# Mutating an antibody Fv against a methyl-accepting chemotaxis protein

Target, a methyl-accepting chemotaxis protein from Methanomassiliicoccales: MPDVKDVCQGPPRLSREDRDKIVSRIHSLLFWVGEVIPQDIVVGDRKVNLRDIVFDYIVRDSHTEEERREAETLARLLDDKIKEMEREIKHGDVTRAKACGLMNEARSLMRAVDELRSTSEKDDQIKYRELMGKVEDAKRWQEFLKEVR

Starting Fv, with heavy (H:) and light (L:) chains each numbered sequentially: VH: DVQLQESGPSLVKPSQTLSLTCSVTGDSITSHRQSWIRKFPGNRLEYMGYVNFFGETRYNPSLKSRISITRDTSKNQYYLDLNSVTTEDTATYYCANKLLEYWGQGTLVTVSA VL: DIVLTQSPATLSVTPGNSVSLSCRASQSVRIHLHWYQQKSHESPRLLIKFISQSISGIPSRFSGSGSGTDFTLSINSVETEDFGMYFCQQNYKSPATFGGGTKLEIK

Backbone model:
């Protein structure tokens, strides 16, 4: 007796309501994303090993400016692909099975985007703390010089 | 598991272009930066440049007008071209990847007349 | 360019003794300082990454410490296979740079 209310079960033809529910599930934090990040993704005309790139970025807690730029570029490209998938679900000539496949893939890409951006946000926080420490040191040195003149 | 191997000529004449190939197995060159490094006589190491997973390149400014790094993802290979070499370019050349954790065995290139 | 200055240039040691190798950066490299070993006729081998993080397959007698601009590689109880060149490397700011190296040799 499985729950027959799952929007991914039913006839191949999608209603507008079904399409809106499927797109809504892409953004819902209540649904478990069991799909692994795709191993490859096409960027421009080239295949890129997405899983390795994301994993290598998120397991480290400090990144160079070049690495952060590359991660943000990747996140934007993934956002664009997610938007394409949403448009295909909402407006495309797709079956229910195809739309739900696109939904699961989009959720996996959203996980990758979130991981990349939250890792970069932690890195920005560390750089801010280091900068404020250098400002404090510079202020202490200037005060010291005033005292010994 | 990851292996890199340099190949190319061991002797190049001054003013010519030095061309090397790095063949990578056990990992995709679209996953990480792929770098070239050289070691001069006297144990000085110089980072030459990289190609990233998008195919974008970054070069050491000391080499910028002479260096080109390219790749062929279908062969899982990347390449170094260094133009207008002089005897000062005599060095052992290494390819490396993954934050310089994996290195090729290196190839000595001698520039002499 | 960030200059990495290693000292001493040569370090003579009797096996069994402990040593420390110094690397000083001309400006902060945060945690992006790495150590390599290179023996004669071999490729460089990563020993320590990010100041102090161990590498699988590297003996535990190798350790790293430091912060910002001053870094140390320590070898506890040097073994005969440890003799060779040691380099520090930063990749915080482009271009990545290496130190001039410390030669570890038998006393």

All structures and binding outcomes here were predicted by computation, and none was measured.

1. The first mutation was H:S31G, in CDR-H1. The serine had hydrogen-bonded to target N49 and D52 and rested against D52. Predicted affinity was about the same, and the starting design was kept. Glycine only grazed target N49 and I53, so the lost hydrogen bonds were probably worth little, as is common where water can replace them.

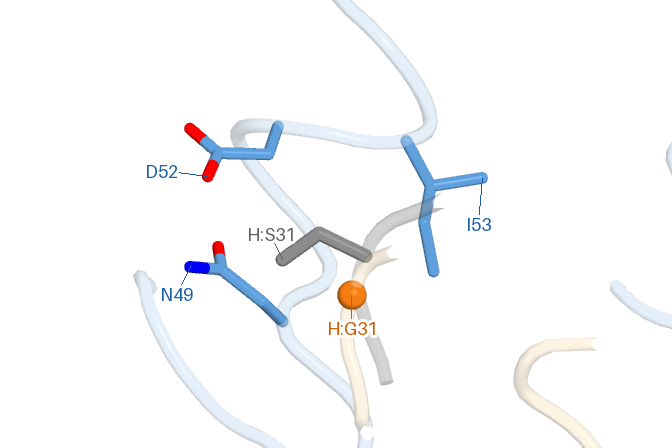
H:S31G near target N49, D52 and I53, with the old side chain in gray, the new residue in orange and target residues in blue. Throughout, dashed lines are the polar contacts of just the one model drawn; the text counts only contacts that most of the models share.

2. This round combined H:R33G in CDR-H1 with H:Y50R in CDR-H2. The arginine had formed a salt bridge with target E70, and the tyrosine had leaned on target E66. Predicted affinity fell, and both mutations were dropped. The variant could not be placed reliably on the target. An arginine at H:50 apparently did not substitute for one at H:33 beside these helical glutamates, though either mutation could have caused the loss.

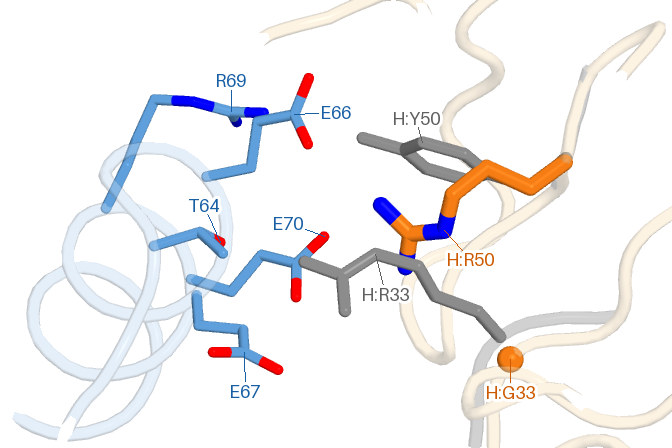
H:R33G and H:Y50R, overlaid on the earlier pose, with target T64, E66, E67, R69 and E70.

3. H:S28D changed a CDR-H1 serine that had no consistent contact with the target. The predicted affinity held level, so serine stayed. The aspartate did form a salt bridge with target K47, but the attraction may only have repaid the cost of stripping water from two charges.

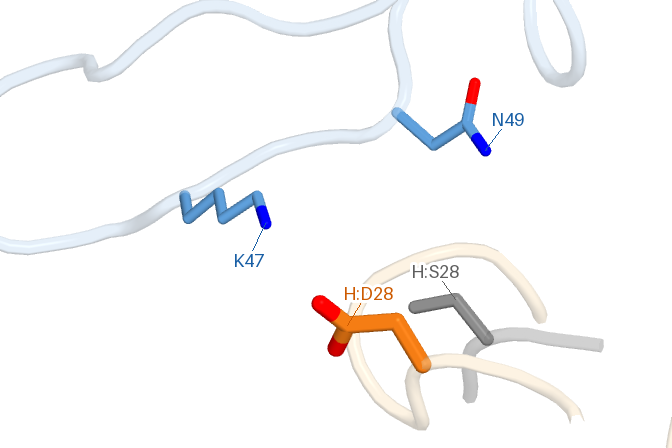
H:S28D with target K47 and N49.

4. L:R30G in CDR-L1 was paired with L:Y92L in CDR-L3. The arginine had made a hydrogen bond to target S62 and a salt bridge with E130, while the tyrosine had just brushed target T64. There was little change in predicted affinity, and neither mutation was retained. Glycine made no lasting contact, and leucine brushed T64 as before. The arginine's polar contacts therefore seemed dispensable.

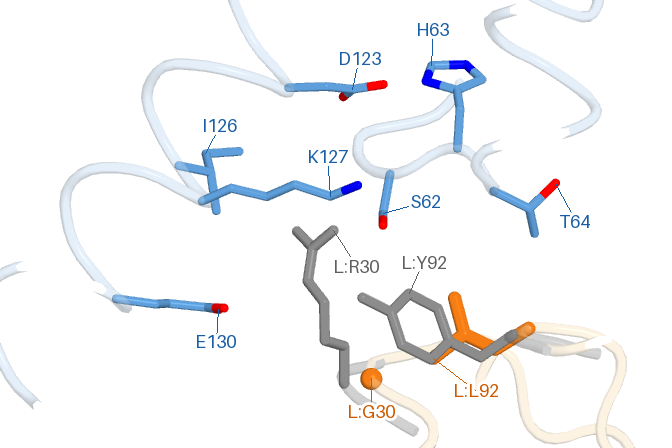
L:R30G and L:Y92L with target S62, H63, T64, D123, I126, K127 and E130.

5. H:R58G removed a CDR-H2 arginine that lay against target E66 and formed a salt bridge with it, while also sitting near target R69. Predicted affinity stayed roughly where it had been, leaving the starting design as the best design so far. Glycine had no regular partner on the target. Losing the attraction to E66 may have been offset by relief from the repulsion with R69.

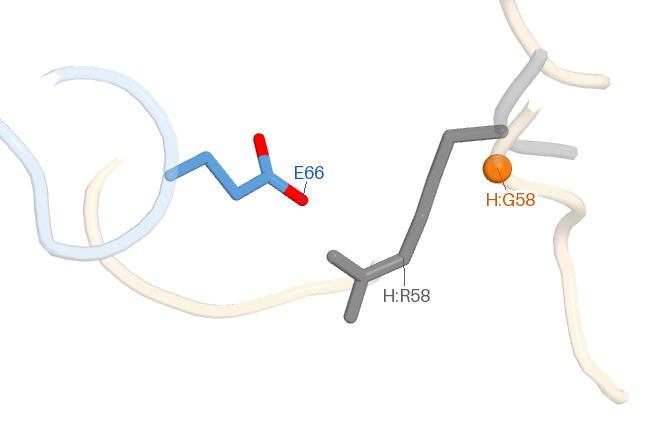
H:R58G with target E66.

6. Next came H:T30I in CDR-H1, where threonine had only skimmed target K47, V48, N49 and I53. Predicted affinity rose, and this became the best design so far. Isoleucine settled against the target strand at K47, V48 and N49, and its backbone hydrogen-bonded to the backbone of N49. The larger nonpolar side chain probably helped seat the loop along that strand. CDR-H2 adjusted too: H:F53 gained contact with target L74, and H:F54 left target E70, T73 and L74 and reached R46.

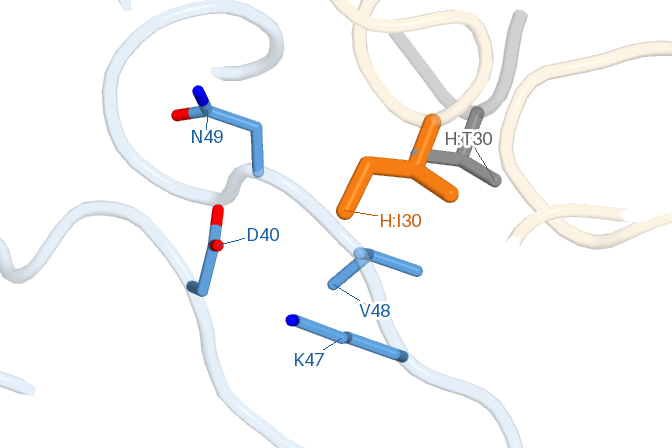
H:T30I with target D40, K47, V48 and N49.

7. H:F54W enlarged a CDR-H2 ring that now contacted target V43, R46, V48 and L77, at a position whose backbone hydrogen-bonded to R46. The mutation was predicted to destabilize the complex and was discarded. Tryptophan lay along the target helix at E70, T73, L74 and L77. New hydrogen bonds appeared elsewhere, but H:I30 lost its contact with target V48 and its backbone bond to N49. The bulkier ring may have drawn the binder away from the strand.

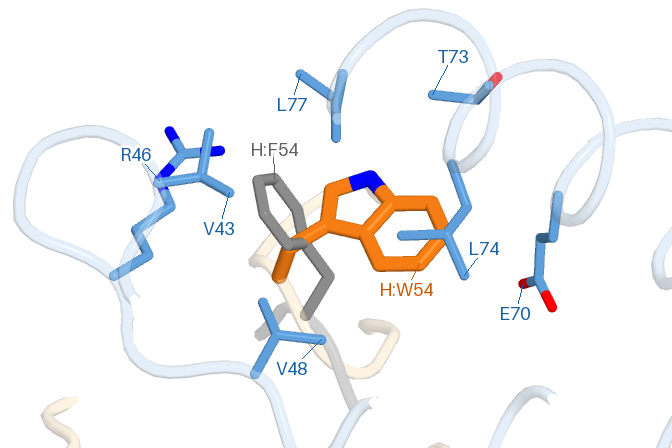
H:F54W with target V43, R46, V48, E70, T73, L74 and L77.

8. L:H32L replaced a CDR-L1 histidine that hydrogen-bonded to target S62 and nestled against the loop formed by S62, H63 and T64. Predicted affinity was far lower, so histidine was kept. No trustworthy pose emerged for the variant. A leucine side chain offers neither a hydrogen bond nor a flat ring, and this polar loop plausibly needed one or both.

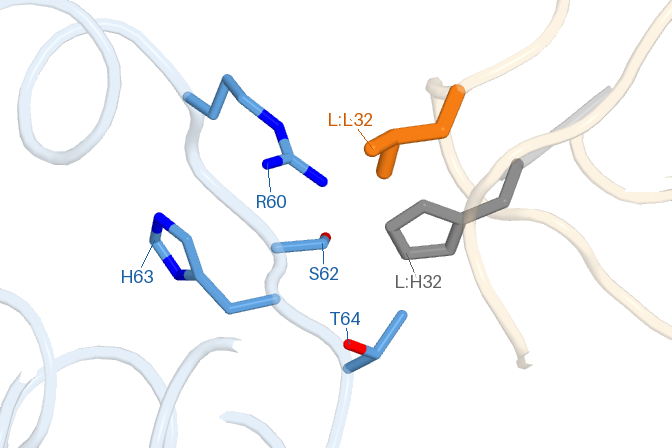
L:H32L with target R60, S62, H63 and T64.

9. In CDR-H2, H:F53S exchanged a phenylalanine that pressed against target I53, E70 and L74. Predicted affinity fell sharply, and the mutation was set aside. The variant's position on the target was too uncertain to yield contacts. The likely cause was the loss of a large hydrophobic group spanning I53 and L74, which a small polar serine could not replace.

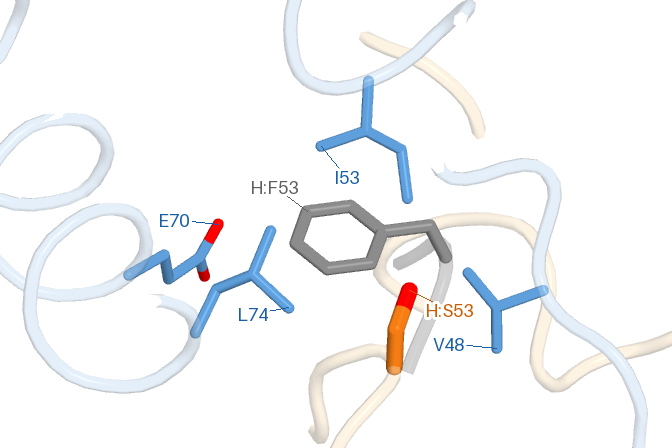
H:F53S with target V48, I53, E70 and L74.

10. L:I31F put an aromatic ring in CDR-L1, where isoleucine had rested on target S62. Compared with the best design so far, predicted affinity was lower, and isoleucine stayed. Phenylalanine touched the same serine and found no new partner, while L:R30 moved away from the like charge of target K127. These contacts did not explain the decline.

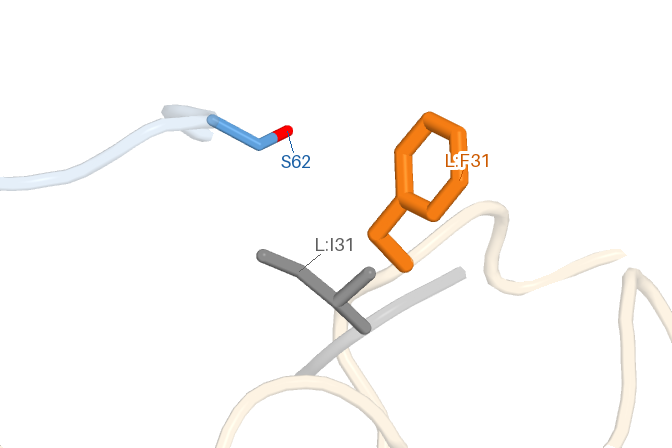
L:I31F with target S62.

11. H:Y50I altered the CDR-H2 tyrosine, which at this stage hydrogen-bonded to target E66. It made no clear difference to predicted affinity and was not carried forward. Isoleucine had no persistent target contact, and the pose shifted. H:R33 gained packing against target E70, and H:F54 against E70 and T73, whereas H:I30 lost target K47 and V48. Gains on the helix may have balanced losses on the strand.

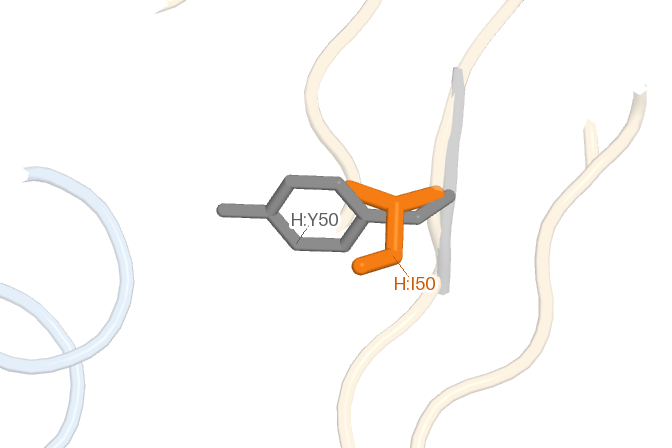
H:Y50I, with the old binder overlaid on the new pose and no target residue near enough to be drawn.

12. H:F54L again replaced the phenylalanine that touched target V43, R46, V48 and L77 and made a backbone hydrogen bond to R46. This mutation was predicted to stabilize the complex, and it joined H:T30I in the best design so far. Leucine packed against target R46 and T73. Elsewhere, H:R58 no longer sat close to target R69, nor L:R30 to target K127. Given the result with tryptophan, a smaller hydrophobic side chain seemed to fit more easily between strand and helix. Reduced charge repulsion may also have contributed.

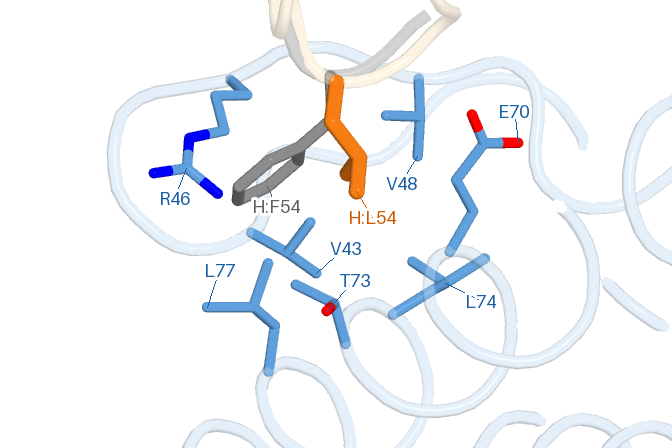
H:F54L with target V43, R46, V48, E70, T73, L74 and L77.

13. H:E56D in CDR-H2 came together with L:R30N in CDR-L1. The glutamate had formed a salt bridge with target R69 while lying near E70, and the arginine now sat close to target R68. Predicted affinity was higher, and both mutations were carried forward. The shorter aspartate paired with target R46 instead, and asparagine made only glancing contact with target S62 and E130. H:Y50 gained packing against target E66, although H:R58 again approached target R69. Each mutation removed a like-charge pairing, which plausibly helped, but their contributions could not be separated.

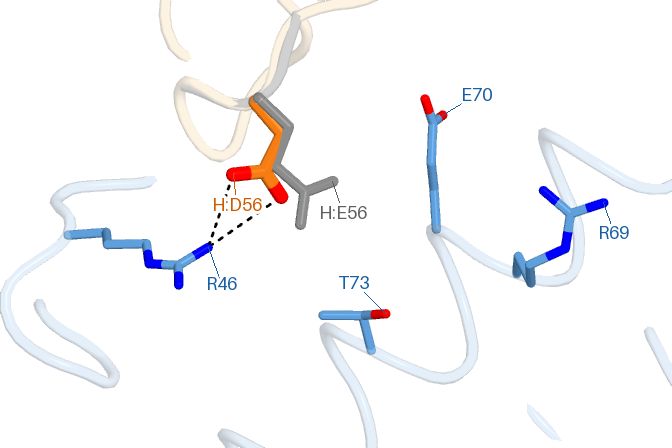
H:E56D with target R46, R69, E70 and T73.

14. This round paired the reversion H:I30T with L:Y92Q. Isoleucine had lain along target K47, V48 and N49 with its backbone bond to N49, and tyrosine had scarcely reached target T64. Predicted affinity was essentially unchanged, so the best design so far stood. Threonine kept the packing on K47 and V48 and the backbone bond, and added another hydrogen bond to the backbone of N49. Glutamine only grazed T64. With the other retained mutations present, the loop apparently could sit on the strand without isoleucine.

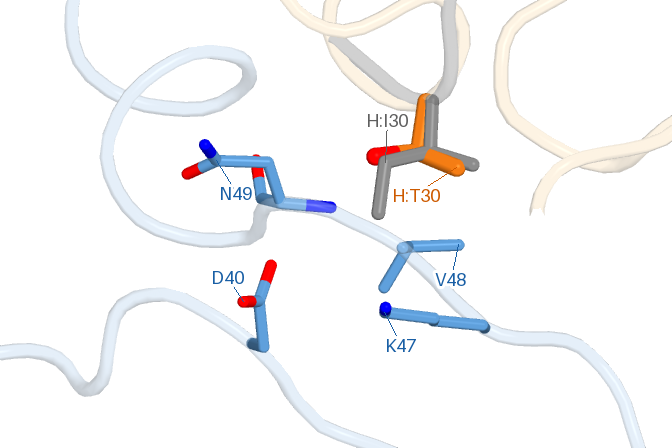
H:I30T with target D40, K47, V48 and N49.

15. H:I30T was then combined with H:H32G, also in CDR-H1. Isoleucine had the same strand contacts as before, and the histidine had hydrogen-bonded to target D56. The pair left predicted affinity about level and was not adopted. Threonine behaved as in round 14. Glycine made no sustained contact, but H:K98 formed a salt bridge with target D56, which may have made up for the histidine's bond.

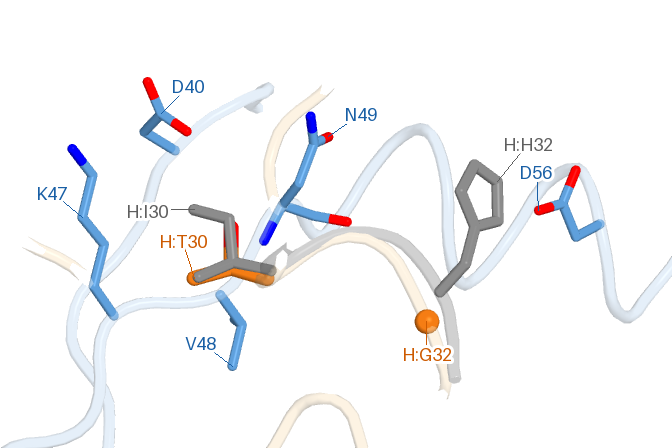
H:I30T and H:H32G with target D40, K47, V48, N49 and D56.

The best design overall came from round 13 and carried H:T30I, H:F54L, H:E56D and L:R30N. Its predicted affinity was far higher than that of the starting design, and its interface was modelled with confidence.

Final sequences: VH: DVQLQESGPSLVKPSQTLSLTCSVTGDSIISHRQSWIRKFPGNRLEYMGYVNFLGDTRYNPSLKSRISITRDTSKNQYYLDLNSVTTEDTATYYCANKLLEYWGQGTLVTVSA VL: DIVLTQSPATLSVTPGNSVSLSCRASQSVNIHLHWYQQKSHESPRLLIKFISQSISGIPSRFSGSGSGTDFTLSINSVETEDFGMYFCQQNYKSPATFGGGTKLEIK

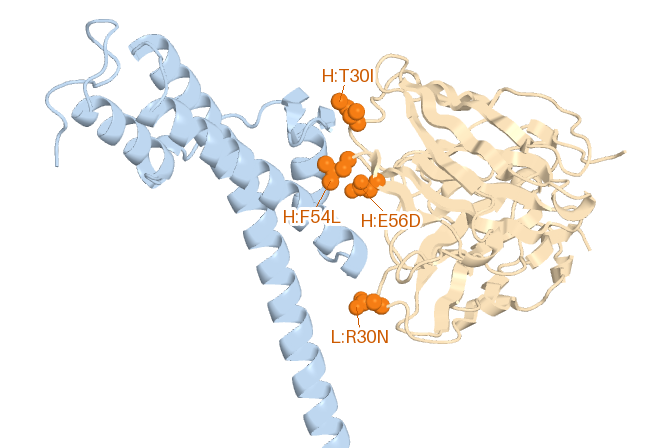
The whole final complex, with the target in pale blue, the binder in pale orange and the side chains that differ from the start as orange spheres.

The predictions favored a binder that held the target's strand, neighboring helices and S62 loop together. The clearest requirements were a large hydrophobic side chain at H:53, where phenylalanine covered target I53 and L74, and histidine at L:32, against target S62, H63 and T64. At H:30 they favored a beta-branched residue with its backbone bonded to target N49. Isoleucine established that arrangement, and threonine sustained it in the later design. At H:54, leucine was preferred to phenylalanine, and phenylalanine to tryptophan.

Around these positions, the favored design met target E66 and E70 with positive charge and hydrogen-bond donors from H:R33, H:Y50 and H:N52, although the tyrosine was replaceable and the asparagine was never varied. It also had aspartate at H:56 facing target R46 and neutral asparagine at L:30, a benefit seen only as a pair. Adding or removing polar contacts at H:28, H:31 and H:58 mattered little. The predictions argued against serine at H:53, leucine at L:32, added aromatic bulk at H:54 or L:31, and moving the arginine from H:33 to H:50.